The target was a histidine phosphatase from Schaalia.

Target sequence: MAARIGSADIAVHSAARRTTQTFERVRARLAVGQHWADKGLYYADTEDVIALARAFDPGAASALIVGHEPTMSATGHYLAREGDRNLIGWGIPTATAIVLAFDGPWEGLGEEGCRVRDILLNDPAL

Starting nanobody (VHH), numbered sequentially: DVQLQASGGGSVQAGGSLRLSCVASQNNIKNDVVGWYRQVPGSQRERVALIVFDNINYAGSVEGRFTISRDNAKNSIYLQMNNLKPEDSAVYYCRADRRGIYWGQGTQVTVSS

The predicted pose of the binder on its target:
């Protein structure tokens, strides 16, 4: 994971036990700046996750969000450019990370604005 | 769509207090990411305070002096500003986002020494 992503300036995870444990495993391998748990991620839909991301500090170059299915997969699919969307299928197994890249500020994050950079299946940290 | 109406600005001497209000219409904002930003002429709009789900974030320059709150029954968000300083003078804008970012029209805050 860290060799492909580098670092996360911001990380947010839901307050659920599983997502907290996943975040701690990820943090052991990835440099993380500011991070927090957020109970709202448990009930978030795609629109909520994207609004969270649009609110990230403009100075942050990267971020990690650890949440729940199907919302995380749906969010990844919504943000991915049409040509990349087939890489993100419904029913993605747990322990999967979707890595997206986009140009522009966090406030500009929206539909089809990202390229799928990587999909990490069965990662031990997840 | 959401329409946001900001109010409560005015002139106050340093050390004083003001309370800004922002009322939403057309749609409720109870599930939105909401907050307050400010801008002085010639500068970029800067974040002052934000409510994101269960978390409240403040700019370092206002932490301990400003308090953001929301009242979902009134479809409103507020900014209580205490111990105001001349550098707090700006136009203050409320913001709401869930299906897109919406801004209020702004309310002027002027703090004199």
């Amino acid at each position: 994971m860290a060799a492909r992503i580098g670092s996360a300036d911001i990380a947010v995870h839901s307050a659920a036990r599983r997502t907290t444990q996943t975040f701690e495993r990820v943090r052991a391998r990835l440099a993380v700046g500011q991070h927090w748990a957020d109970k709202g991620l448990y009930y978030a839909d795609t629109e909520d996750v994207i609004a969270l991301a649009r609110a990230f500090d403009p100075g942050a170059a990267s971020a990690l969000i650890v949440g729940h299915e199907p919302t995380m997969s749906a969010t990844g699919h919504y943000l991915a450019r049409e040509g990349d969307r087939n890489l993100i299928g419904w029913g993605i197994p747990t322990a999967t990370a979707i890595v997206l890249a986009f140009d522009g500020p966090w406030e500009g994050l929206g539909e089809e604005g990202c390229r799928v950079r990587d999909i990490l299946l069965n990662d031990p940290a997840l | 769509d959401v329409q946001l109406q900001a109010s409560g600005g005015g002139s106050v001497q340093a050390g004083g207090s003001l309370r800004l209000s922002c009322v939403a219409s057309q749609n409720n904002i109870k599930n939105d990411v909401v907050g307050w930003y400010r801008q002085v002429p010639g500068s970029q709009r800067e974040r002052v305070a934000l409510i994101v789900f269960d978390n409240i974030n403040y700019a370092g320059s206002v932490e301990g002096r400003f308090t953001i709150s929301r009242d979902n029954a009134k479809n409103s968000i507020y900014l209580q500003m205490n111990n105001l300083k001349p550098e707090d003078s700006a136009v203050y804008y409320c913001r709401a986002d869930r299906r897109g970012i919406y801004w209020g029209q702004g309310t002027q805050v002027t703090v004199s020494s």

All structures and binding effects were model predictions, and experiments might show otherwise.

## Variant 1

V33P/R99K made the starting design a far poorer predicted binder. Binder V33 in CDR1 had rested against target A51, while R99 in CDR3 had formed a salt bridge with target E47. The variant could not be placed reliably, perhaps because proline distorted the backbone or lysine paired less well.

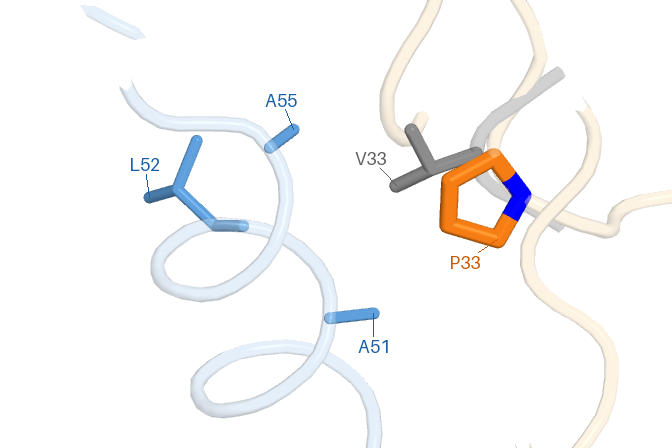
V33P near target A51, L52 and A55, with the old side chain gray, the new one orange and target residues blue. Here and below, any dashes link polar atoms that lie close in one sampled model; the discussion ignores those that don't recur across predictions.

## Variant 2

With F53Y/D54W/N55W/G100W, predicted affinity fell far below that of the start. In the binder's CDR2, F53 had lain against target D38, G40, L41, D48 and L52, while D54 and N55 had hydrogen-bonded to target G40 and D38, respectively. No dependable complex emerged; the tryptophans may have crowded both this patch and CDR3.

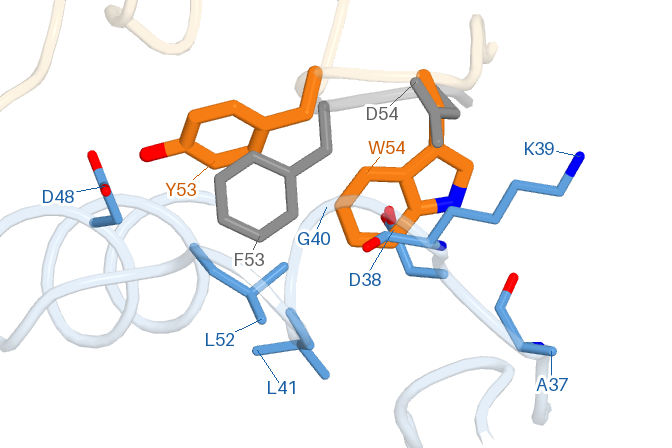
F53Y/D54W laid onto the earlier pose, near target D38, G40, L41 and L52.

## Variant 3

V52I/D54G was expected to reduce affinity relative to the start. Binder I52 retained valine's contact with target L52. Glycine removed a negative charge near target D38, but also the hydrogen bond to the target G40 backbone. That loss, or greater loop flexibility, may have outweighed the contacts gained by binder N55 and R95.

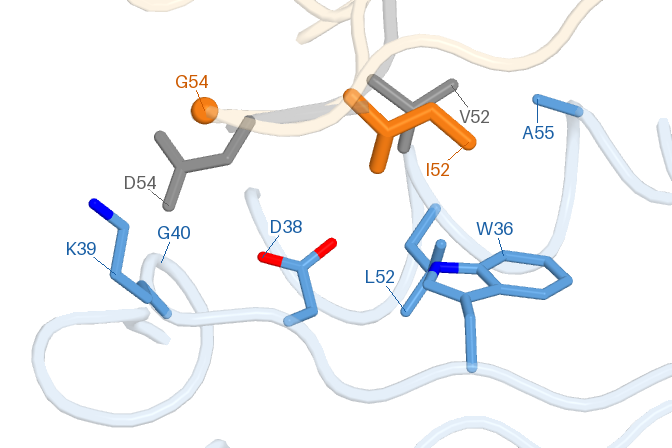
V52I/D54G beside target W36, D38, G40 and L52.

## Variant 4

Predicted affinity was lower for V52Y/R98Y than for the start. Binder Y52 reached target W36 as well as L52, but Y98 in CDR3 offered nothing in place of arginine's salt bridges to target D45, E47 and D48. Binder framework residue R47 also lost its hydrogen bond to the target A55 backbone. Either substitution could have been responsible.

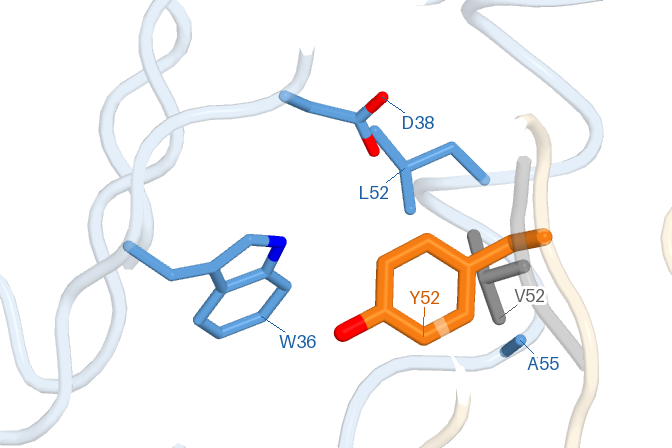
V52Y among target W36, D38, L52 and A55.

## Variant 5

N31R/F53R/D97T/I101M was predicted to be severely damaging to the starting design, and its binding mode was unresolved. Binder D97 had formed a salt bridge with target R54, which neutral threonine could not reproduce. Arginine at binder position 53 plausibly added a penalty by bringing charge toward the nonpolar target residues L41 and L52.

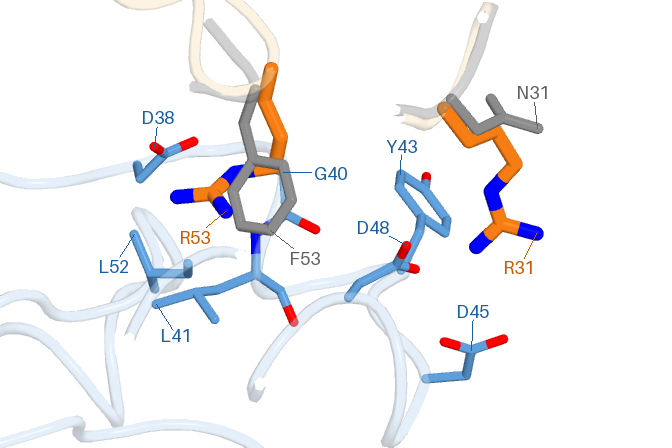
F53R/N31R superimposed on the earlier pose, with target L41, D45, D48 and L52.

## Variant 6

R99P/I101W gave a much poorer predicted binder than the start, with no trustworthy placement on the target. Proline could not maintain binder R99's salt bridge to target E47 and may have reshaped CDR3. Tryptophan was possibly too large for the space where binder I101 had met target R54 and E107.

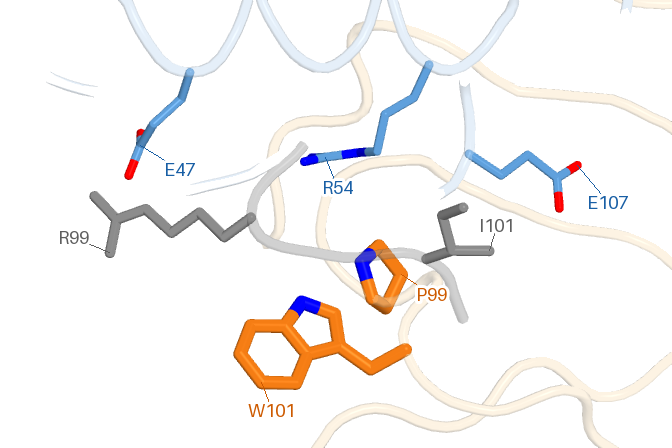
R99P/I101W laid onto the earlier pose, beside target E47, R54 and E107.

## Variant 7

Predicted affinity rose with V33I/F53L, which replaced the start as the current lead. Binder I33, one carbon larger than valine, touched target L52 in addition to A51. Binder L53 gave up phenylalanine's contact with target L52 but stayed against D38, G40, L41 and D48. The two aliphatic side chains may have shared this surface more comfortably, although their effects were not separated.

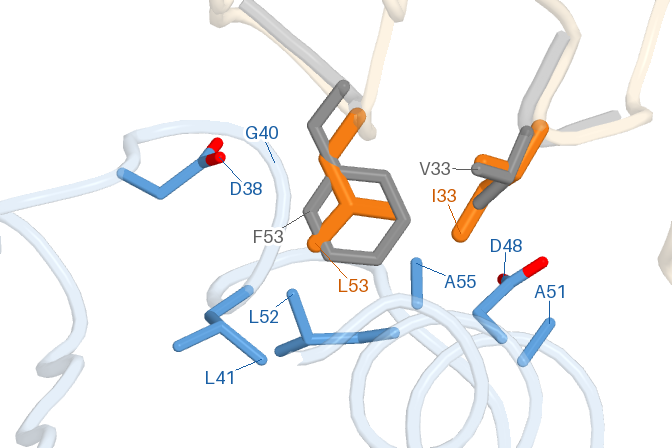
V33I/F53L against target L41, D48, A51 and L52.

## Variant 8

I33V/L53I had lower predicted affinity than the current lead. The restored valine no longer reached target L52, binder I53 lacked leucine's contact with target D48, and the binder R98 backbone lost a hydrogen bond to target R54. Isoleucine branches closer to the backbone than leucine, so shape probably mattered alongside hydrophobicity.

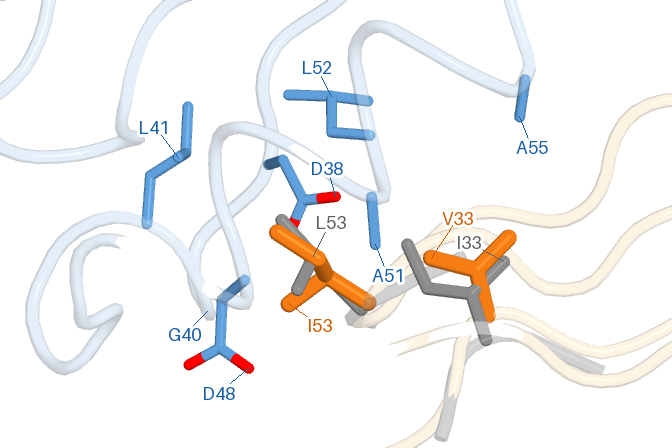
I33V/L53I near target L41, D48, A51 and L52.

## Variant 9

D97E/I101V was expected to reduce affinity greatly. Binder D97 had contacted target A51 and paired with R54, while binder I101 had lain against target R54 and E107. Both substitutions preserved chemical character, yet no reliable complex was obtained, suggesting that side-chain length mattered around target R54.

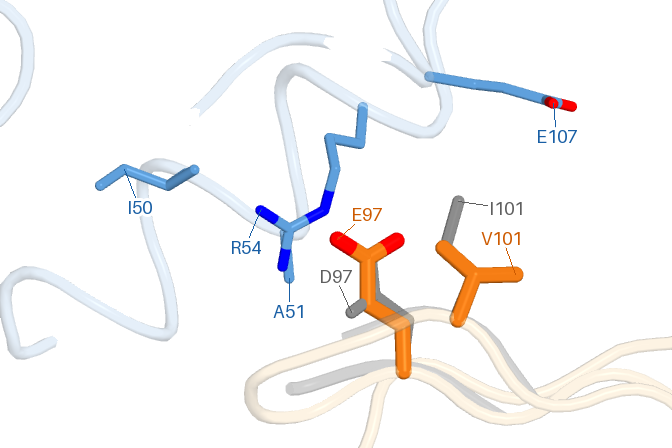
D97E/I101V superimposed on the earlier pose, with target A51, R54 and E107.

## Variant 10

Predicted affinity fell sharply with R98K/I101T, and the bound arrangement became uncertain. Lysine retained the charge with which binder R98 had engaged target D45, E47 and D48. Threonine put a smaller, polar group where binder I101 had met target R54 and E107, a plausible but unisolated cause of the decline.

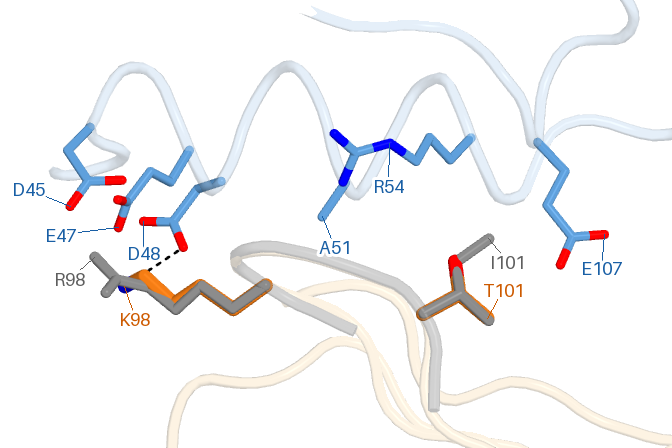
R98K/I101T beside target D45, E47, D48, R54 and E107.

## Variant 11

I33R/L50D/L53P/R98D was a far poorer predicted binder than the current lead and had no credible placement. It replaced the aliphatic side chains that had covered target L41, A51 and L52 and reversed the charge facing target D45, E47 and D48. Lost packing and electrostatic repulsion could both have contributed.

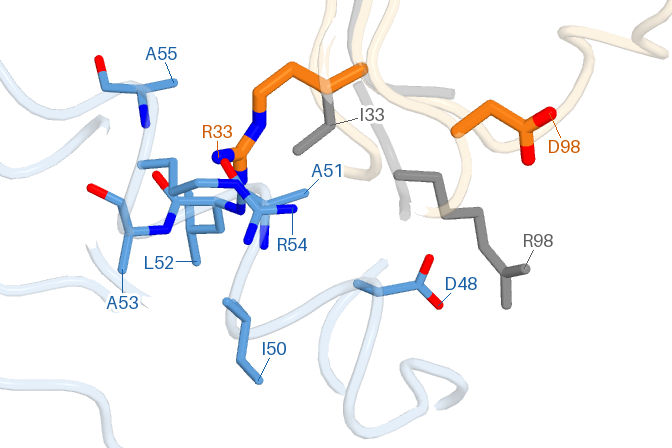
R98D/I33R laid onto the earlier pose, near target D48, A51, L52 and R54.

## Variant 12

N31T/R98Q was predicted to be tolerated, with affinity about unchanged, and the current lead was retained. Binder N31 in CDR1 had only grazed target D48, and neither new residue made a stable target contact. The contacts did not explain why losing the salt bridges of binder R98 cost so little, though exposed ion pairs often contribute little net energy in water.

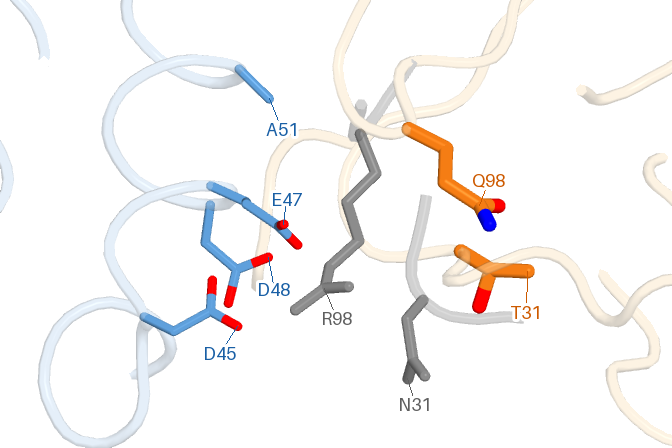
N31T/R98Q with target D45, E47, D48 and A51.

## Variant 13

D54S/R98K was predicted to be advantageous and became the current lead. Serine removed the like charge beside target D38, kept the existing hydrogen bonds and added others to target D38 and the K39 backbone. Binder K98 retained salt bridges to target D45 and D48 but only packed against E47. A small, neutral hydrogen-bond donor at binder position 54 offered a likely explanation, though it was not tested alone. The result also cast suspicion on I101T in variant 10.

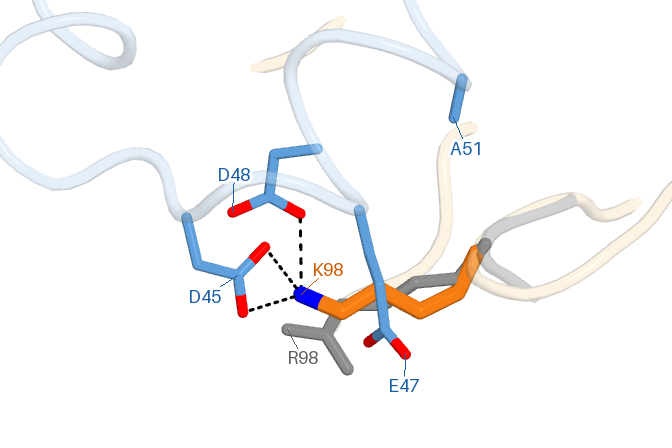
R98K facing target D45, E47, D48 and A51.

## Variant 14

With L50S/R95V, predicted affinity was much lower and the complex could not be modelled reliably. Binder L50 in CDR2 had only brushed target A55, and binder R95 in CDR3 had made marginal contact with target R54, A55 and E107. Such light contacts did not account for the loss; either residue may have supported the nanobody's own loops.

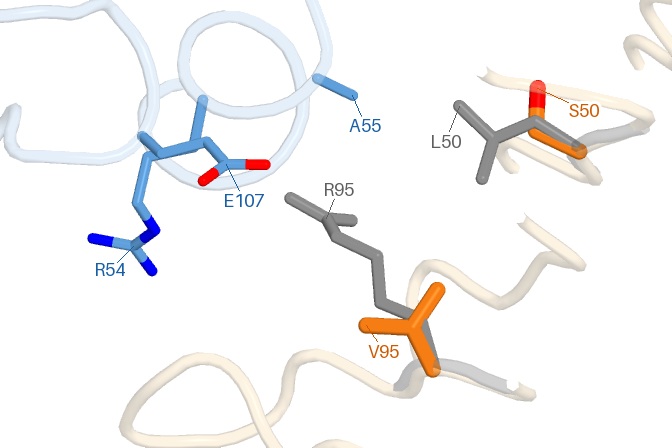
L50S/R95V superimposed on the earlier pose, beside target R54, A55 and E107.

## Variant 15

N55T/N57Q left predicted affinity essentially unchanged and did not displace the current lead. In CDR2, binder T55 kept a hydrogen bond to target D38 and exchanged one to the A37 backbone for packing against W36. Binder Q57 only just reached that tryptophan. The gains and losses appeared to balance.

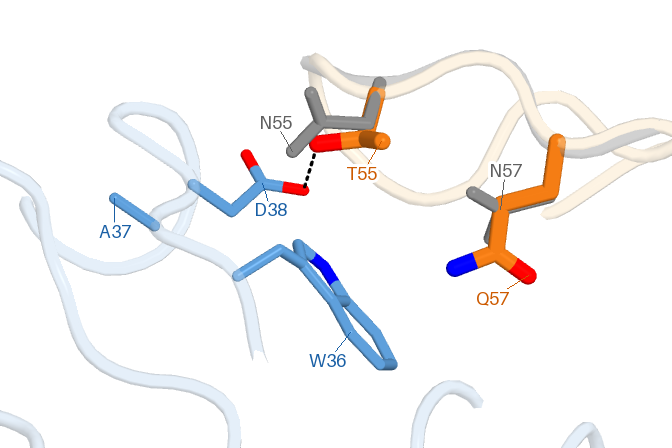
N55T/N57Q next to target W36, A37 and D38.

## Variant 16

N28T/V52L/N55T/N57Q was expected to enhance affinity and became the current lead. Binder L52 packed against target W36 and L52, whereas valine had only skimmed the surface. Binder T55 hydrogen-bonded to target W36 and D38, and binder Q57 also settled against W36. Binder L53 traded packing on target D38 for a backbone hydrogen bond, while binder R47 and R95 gained contacts with target D57 and R54, respectively.

Comparison with variant 15 implicated V52L or N28T, possibly in concert with the other two substitutions. Because binder T28 in CDR1 made no stable target contact, the longer leucine was the likelier contributor.

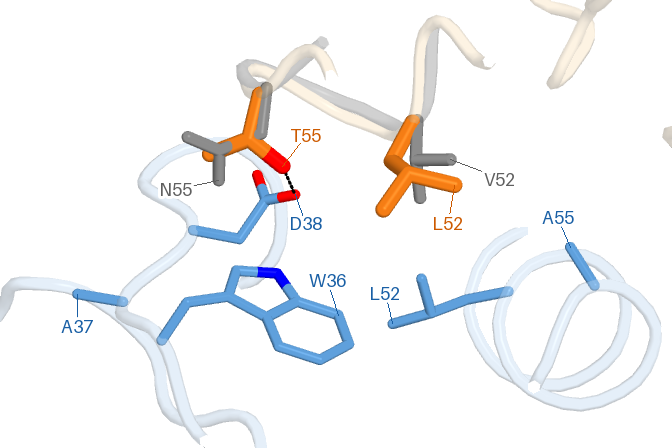
V52L/N55T among target W36, A37, D38, L52 and A55.

## Final design and target preferences

Variant 16 was the best design overall and a far better predicted binder than the start. It carried N28T/V33I/V52L/F53L/D54S/N55T/N57Q/R98K, and its interface was modelled with confidence.

Final sequence: DVQLQASGGGSVQAGGSLRLSCVASQNTIKNDIVGWYRQVPGSQRERVALILLSTIQYAGSVEGRFTISRDNAKNSIYLQMNNLKPEDSAVYYCRADKRGIYWGQGTQVTVSS

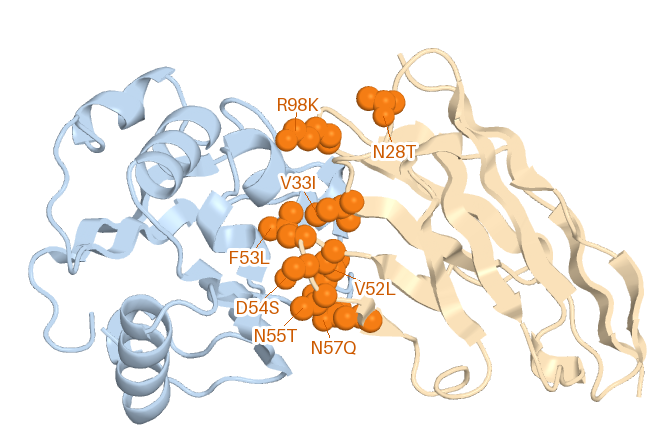
The final complex, with the target pale blue, the binder pale orange and side chains that differ from the start shown as orange spheres.

The predictions favored medium-sized aliphatic side chains, binder I33, L52 and L53, over the nonpolar surface formed by target W36, L41, A51 and L52. Along target W36 to G40, they favored small, neutral hydrogen-bonding residues, binder S54 and T55, with Q57 resting on the tryptophan.

In CDR3, the favored designs kept binder D97 and I101 around target R54, and binder R99 opposite target E47. Every variant altering these positions fared far worse, although none was changed alone. Lysine or arginine at binder position 98 suited the acidic patch of target D45, E47 and D48, but tolerance of glutamine suggested that the charge was optional.

The predictions disfavored combinations that introduced prolines at the interface, crowded CDR2 with large aromatics, put charge at binder position 33 or 53, faced the acidic patch with aspartate, or replaced binder L50 and R95.